Interviewer: The target is a PAS domain-containing protein from Lactobacillus, possibly just one domain of it: MSGKGQAQRYSGQGQKHLRAQLGFTLHDIASNIPVALMIYSQEDGRILFVNQGTLQLLGYDNLWDFYDEVNTQAVHVVAPRDLQRVTDWLKKFKDNQQESDQLKYRVINRGGGEIKVLANFHLVENPHYGPIIYQTLMTI

The starting design is a 68-residue minibinder: DDEDEASEEELETLKILLEIFKQNAKQLEEMIEDDDDDDNEKAREKLRKYREFIEKLEKFIEEQEDKQ

This is the structural model for those sequences.
Amino acid sequence: MSGKGQAQRYSGQGQKHLRAQLGFTLHDIASNIPVALMIYSQEDGRILFVNQGTLQLLGYDNLWDFYDEVNTQAVHVVAPRDLQRVTDWLKKFKDNQQESDQLKYRVINRGGGEIKVLANFHLVENPHYGPIIYQTLMTI
Amino acid sequence: DDEDEASEEELETLKILLEIFKQNAKQLEEMIEDDDDDDNEKAREKLRKYREFIEKLEKFIEEQEDKQ
């Protein structure tokens, strides 16, 4: 009947922890970031945090519906026709130990619509989560 | 005031985000300059919003560092 409970518990726990670390519960400025931000583990692709901009860009009303749809995997926001190209590119990014780079591709919203974005990737070593990617999505 | 104070971890994260946003703005500027044939109005509005947010974030970070 409801898959939301499991996805909410998993993603809610992880997002609360990183949210406290990231400070997005405080000031209007910190909560009003004008870009879609997604943070995920480089090692297993698991989403650790998404901001409201990401939910709005992709057409989701709430976090648990988003996590259910993408099964907590960051790469699942990529439109099917770009999925292999982005996956291969991310592997090269990791294998070459790059610290930052950008890539243009399409993401897919809840309704199946494609959105062209410029994605910016920054690798950050986190003492708790290991290598994580701060990824922004900017519509173009 | 306690509700407005950023922890050291929050401040470090905000500085990382500031660097990312500055790079995004620079990349958007370069895209606008390189793409002379297309309509840049939406990109220019987005760039203005990025710059506004960068300025606010810089100010917030500076204020928090003065408290620490």

Where do they meet?

Designer: The binder's first helix lies across target strands bearing H122, V124, Y134 and T136. Its second helix covers the target's I29, I33, P34, V35 and M138, a largely hydrophobic surface. All structures and binding effects here are computed, and only experiments could confirm them.

Interviewer: Each mutant is built on the incumbent, the best design so far, and compared with it. What happens with Q to K at position 23, A to I at position 43 and Y to E at position 50?

Designer: Predicted binding is improved, and this mutant becomes the incumbent. In the first helix, Q23 only grazed the target's N120, whereas K23 rests against its H122. In the second, position 43 makes no lasting contact either way, and E50 mostly gives up the tyrosine's packing on the target's V35 and M138. The binder's F21 and F53 also pick up the target's P34 and N32, respectively. No single mutation can take the credit.

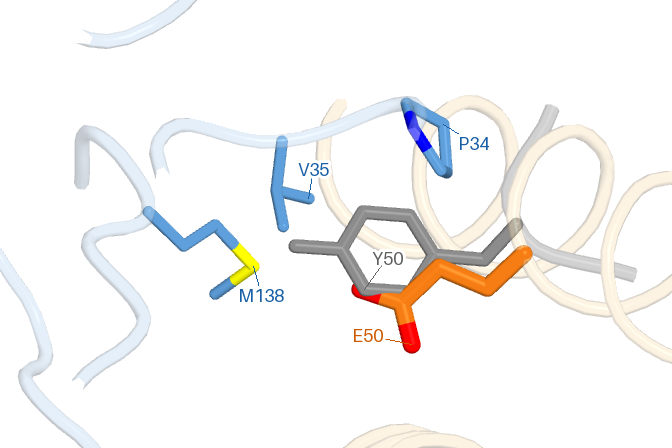
Y to E at binder position 50, with the old side chain gray, the new one orange and target residues P34, V35 and M138 blue. Only one of the repeated predictions is pictured each time, with dashes for its possible hydrogen bonds; the text follows the consensus of the predictions, so the two can differ.

Interviewer: And I to R at position 20, in the first helix?

Designer: It ranks far worse. I20 packs against the target's H122 and Y134, while the arginine mutant has no reliable placement. A long, charged side chain probably suits those rings less well than a compact hydrophobic one.

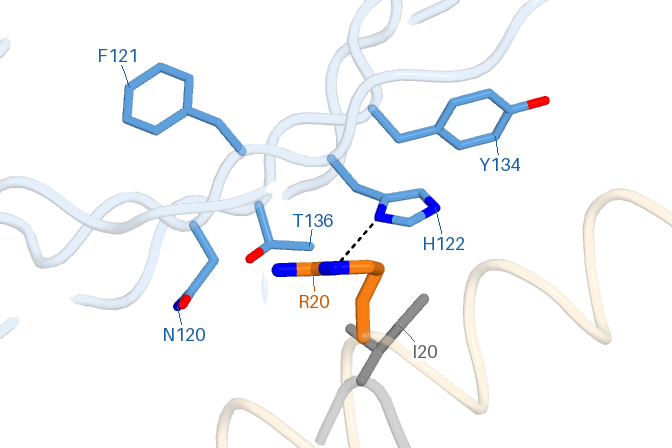
I to R at position 20, beside target residues H122, Y134 and T136.

Interviewer: What about F to L at position 53, in the second helix?

Designer: Predicted binding is reduced. The phenylalanine spans the target's I29, N32, I33 and P34, but leucine reaches only I33. The binder shifts, and its N24 and Q27 lose hydrogen bonds to the target's T136 and Q102. The broad ring seems to help seat the whole binder.

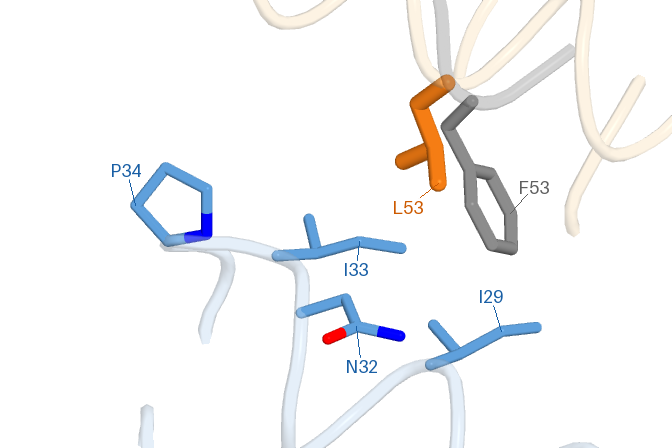
F to L at position 53, with target residues I29, N32, I33 and P34.

Interviewer: Suppose we combine L to K at position 28, E to K at position 50 and K to T at position 56.

Designer: That mutant ranks far worse, and how it docks is uncertain. In the incumbent, L28 leans on the target's M138, E50 skims its P34 and V35, and K56 has no steady partner. Replacing a hydrophobic contact with a charge could be costly, but the mutations aren't tested separately.

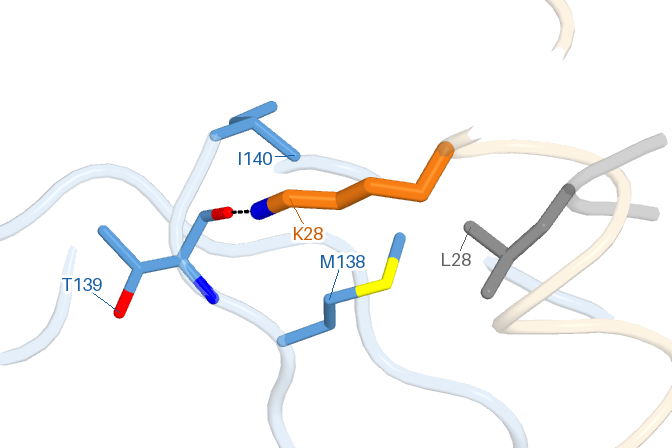
L to K at position 28, near target residues M138, T139 and I140.

Interviewer: How about E to K at position 5, E to Q at position 10 and F to L at position 21?

Designer: Together they leave predicted binding reduced. Position 5, in the opening loop, stays free of the target. In the first helix, Q10 swaps the glutamate's hydrogen bond to the target's T25 for one to the backbone of its L22. L21 keeps the target's I33 and V35 but loses P34. Either rearrangement might be responsible.

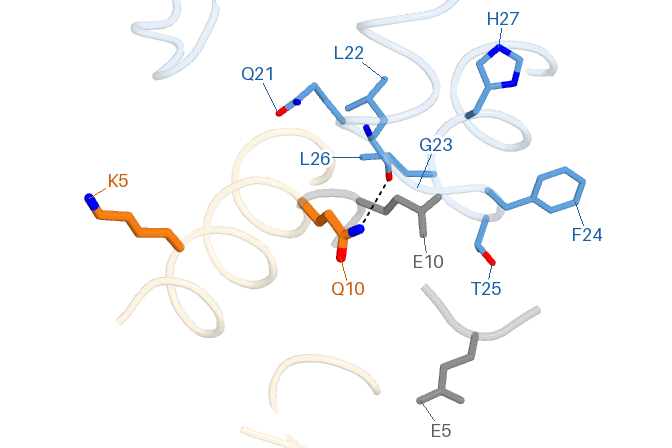
E to Q at position 10 and E to K at position 5, along the target stretch from Q21 to H27.

Interviewer: What does L to F at position 57 do?

Designer: It ranks worse. Both side chains pack on the target's I29 from the second helix, so the ring adds no partner. The binder's E10 gains contacts while its F21 lets go of the target's P34. Extra bulk may disturb the fit, though the contacts don't settle that.

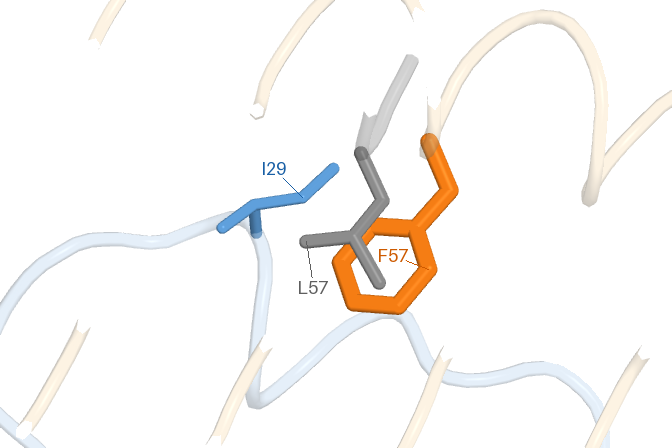
L to F at position 57, next to the target's I29.

Interviewer: Take D to E at position 4, I to L at position 20 and F to L at position 53.

Designer: Predicted binding is reduced, with no trustworthy bound arrangement. D4 is a loop residue without a stable contact, whereas I20 and F53 both pack on the target. Leucine at 53 already ranks worse alone, so this says little about leucine at 20.

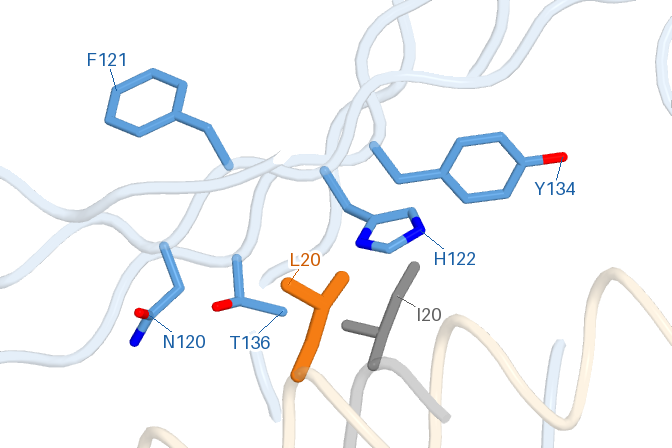
I to L at position 20, facing target residues H122, Y134 and T136.

Interviewer: And T to Q at position 13, in the first helix?

Designer: This one ranks far better and takes over as incumbent. Threonine hydrogen-bonded to the backbone of the target's L22 and touched its F24. Glutamine keeps F24, adds L26 and hydrogen-bonds to Y134, plausibly because its amide reaches farther. The binder's A6, E10 and L14 also settle against the target's H27, so the benefit may extend along this end of the binder.

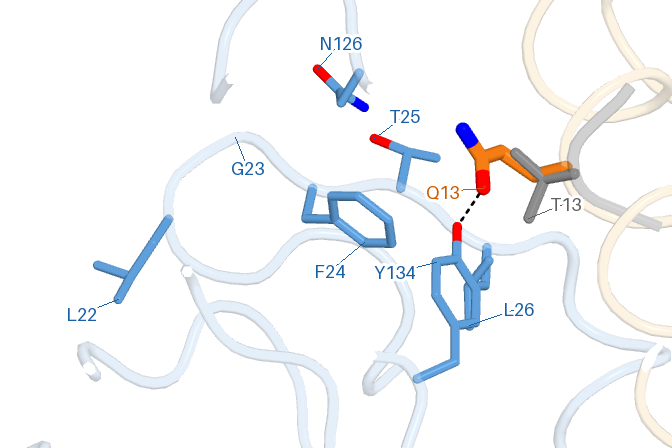
T to Q at position 13, among target residues L22, F24, L26 and Y134.

Interviewer: A turn along that helix, what about I to F at position 16?

Designer: Predicted binding is greatly reduced. Isoleucine fits against the target's V124 and Y134, but with phenylalanine no convincing complex emerges. The ring is probably too large for that space.

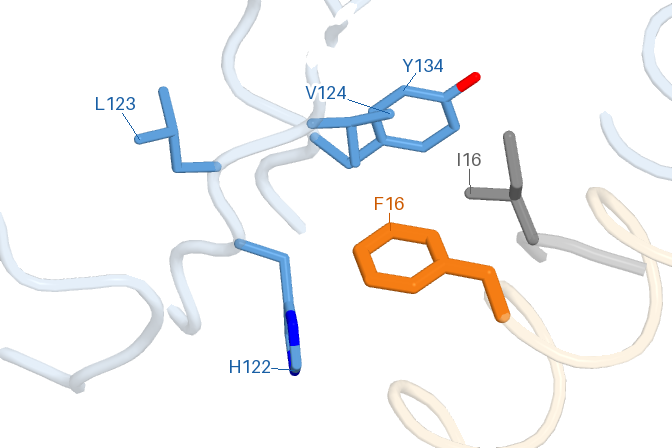
I to F at position 16, beside target residues V124 and Y134.

Interviewer: What of F to Y at position 21, E to Q at position 50 and L to V at position 57?

Designer: The combination ranks far worse and cannot be placed with confidence. F21 sits on the target's I33, V35 and T136, while E50 and L57 only brush the surface. Burying a tyrosine hydroxyl in that mostly nonpolar patch is a possible cause, but the other mutations may contribute.

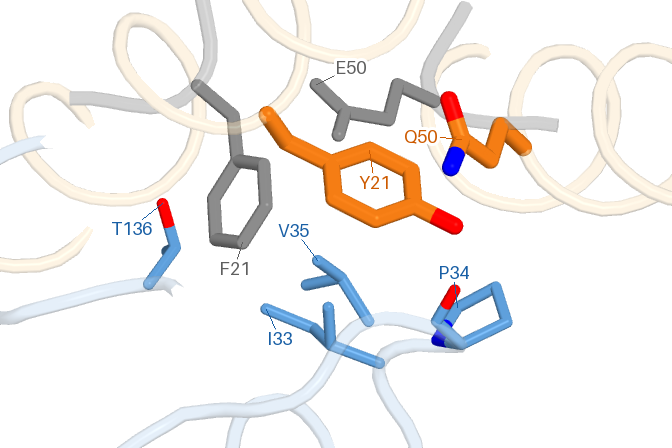
F to Y at position 21 and E to Q at position 50, with target residues I33, P34, V35 and T136.

Interviewer: How does K to Q at position 46, in the second helix, fare?

Designer: Predicted binding is improved, giving a new incumbent. Lysine lay against the target's M138 and hydrogen-bonded to its T139. Glutamine keeps M138, packs on V35 and bonds to the P34 backbone. A neutral amide may suit this hydrophobic edge better than a charge. The binder's Q27 also gains hydrogen bonds to the target's N120 and D101 backbone, although its Q13, K23 and L28 lose some packing.

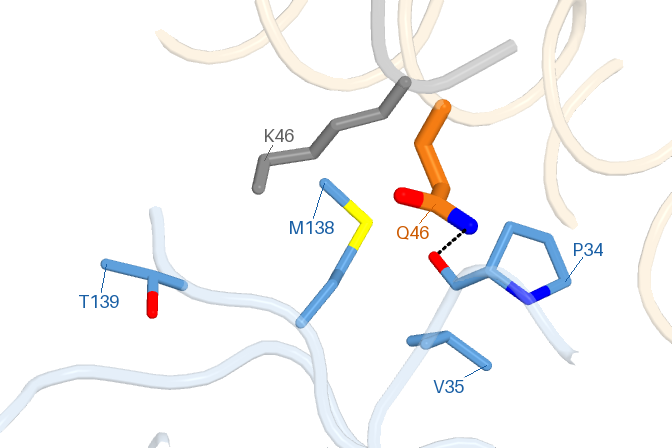
K to Q at position 46, amid target residues P34, V35, M138 and T139.

Interviewer: And I to V at position 16?

Designer: It ranks about the same, so the incumbent stays. Valine still meets the target's V124 and Y134. Given the phenylalanine result, this spot appears to tolerate a little less bulk more readily than much more.

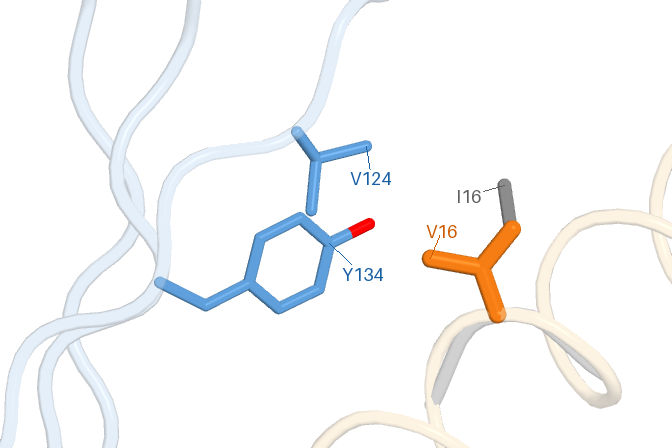
I to V at position 16, against target residues V124 and Y134.

Interviewer: What about E to D at position 50?

Designer: Predicted binding is essentially unchanged, and the mutation isn't kept. Both acids hardly reach the target's P34 and V35, so shortening the side chain probably matters little.

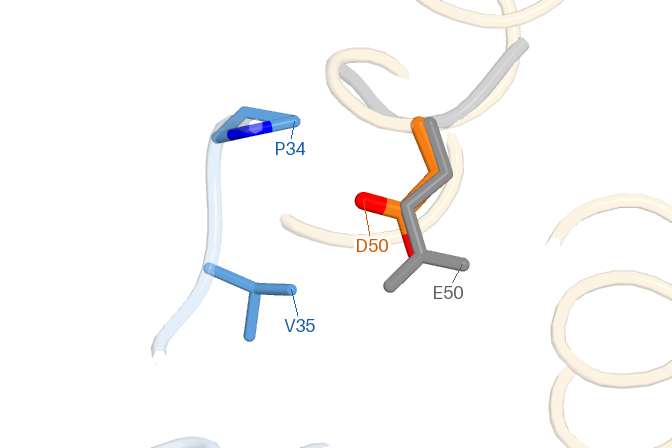
E to D at position 50, near target residues P34 and V35.

Interviewer: Back in the opening loop, E to W at position 5?

Designer: That ranks about level with the incumbent, which remains. Either residue makes a backbone hydrogen bond to the target's H27, and the large ring finds nothing to pack on.

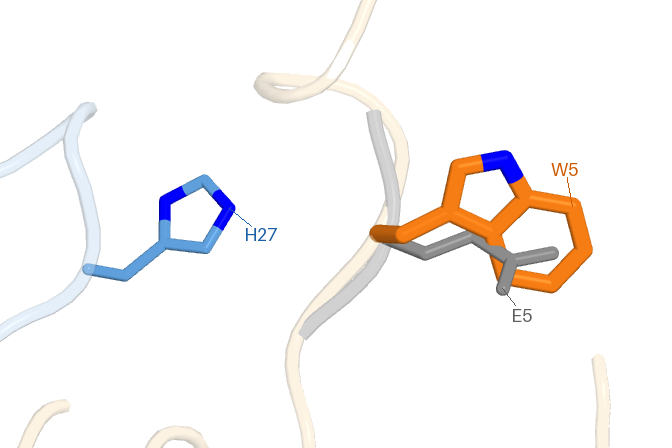
E to W at position 5, by the target's H27.

Interviewer: What does F to L at position 53 do in the present incumbent?

Designer: Again it ranks worse. Leucine holds the target's I33 but drops N32 and P34, and the binder's Q27 loses its bond to the target's D101 backbone. Seeing this in different backgrounds strengthens the case for the ring.

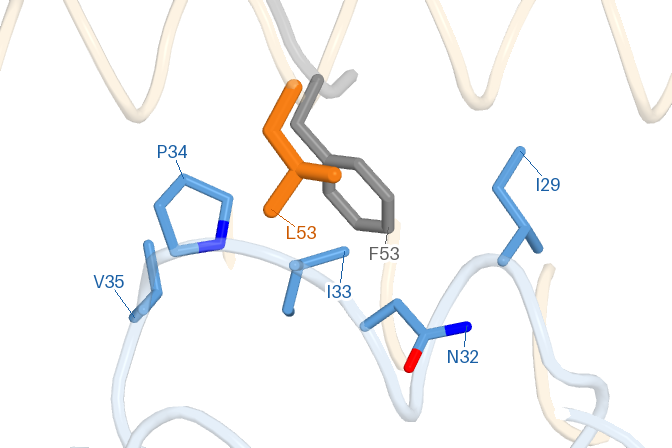
F to L at position 53, over target residues N32, I33 and P34.

Interviewer: Consider L to V at position 17, Q to R at position 46 and F to Y at position 53.

Designer: Predicted binding is sharply reduced. In the first helix, position 17 trades the target's I33 for its Y134. R46 leaves the target's P34 and V35, bonding to its L137 backbone instead. Y53 gains the target's I29 but loses N32 and P34. Each mutation withdraws from the target's N32 to V35 stretch, which may explain the drop, though their shares are unknown.

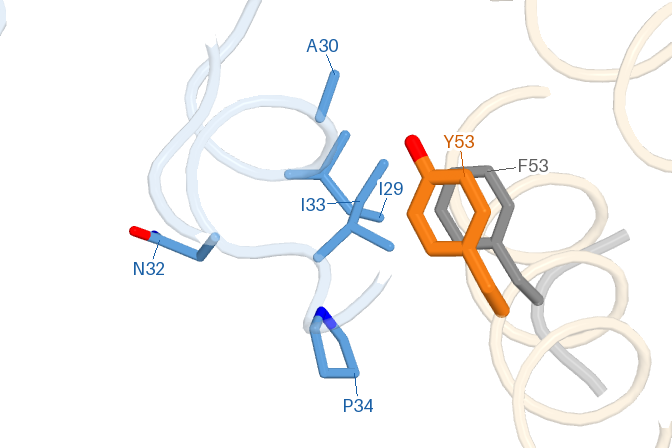
F to Y at position 53, with target residues I29, N32, I33 and P34.

Interviewer: And D to E at position 39, in the second helix?

Designer: Predicted binding is about unchanged, so the incumbent stands. Either acid forms a salt bridge with the target's K104 and touches its I140. The binder's D37 loses its own bridge to K104, at no evident cost.

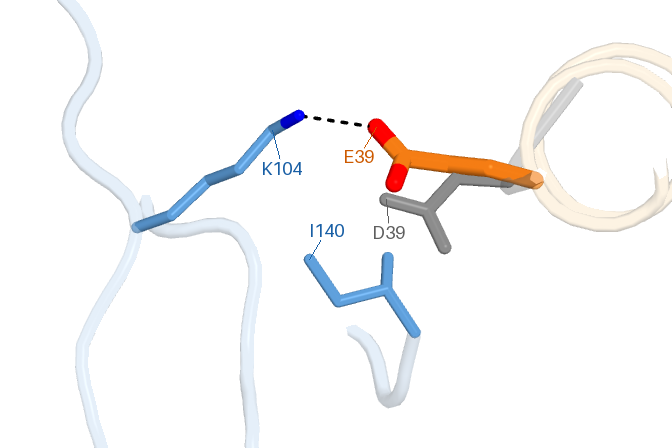
D to E at position 39, beside target residues K104 and I140.

Interviewer: Which design comes out best overall?

Designer: The one carrying K23, I43, E50, Q13 and Q46. It ranks far better than the start, with a confidently predicted interface. Its sequence is: DDEDEASEEELEQLKILLEIFKKNAKQLEEMIEDDDDDDNEKIREQLRKEREFIEKLEKFIEEQEDKQ

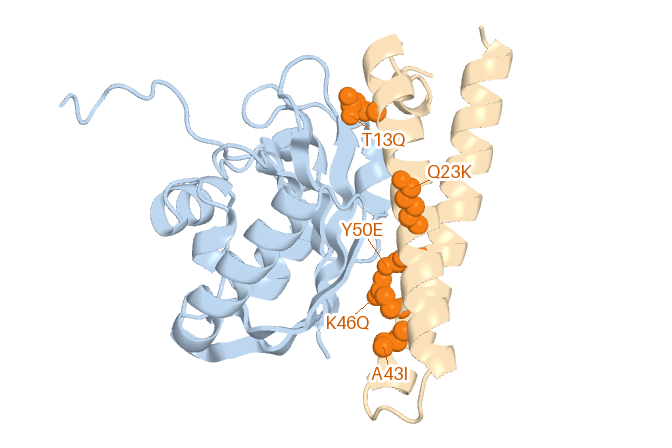
The final complex, with the target pale blue, the binder pale orange and side chains that differ from the start as orange spheres.

Interviewer: So what does this target want from a binder?

Designer: The predictions favor a well-fitted hydrophobic core: isoleucine or valine at 16 and isoleucine at 20 against the target's V124 and Y134, and phenylalanine at 53 over its I33 and P34. L17 and F21 also cover the target's I33, though neither is tested alone.

Around that core, they favor neutral amides: glutamine at 13 reaching the target's Y134, and at 46 reaching its P34 backbone. The binder's N24 and Q27 add hydrogen bonds around the target's H122. Either acid serves at 39, opposite the target's K104, and at 50, while position 5 looks permissive. What to avoid, by these predictions, is arginine at 20, phenylalanine at 16 or 57, and shrinking the ring at 53 to leucine.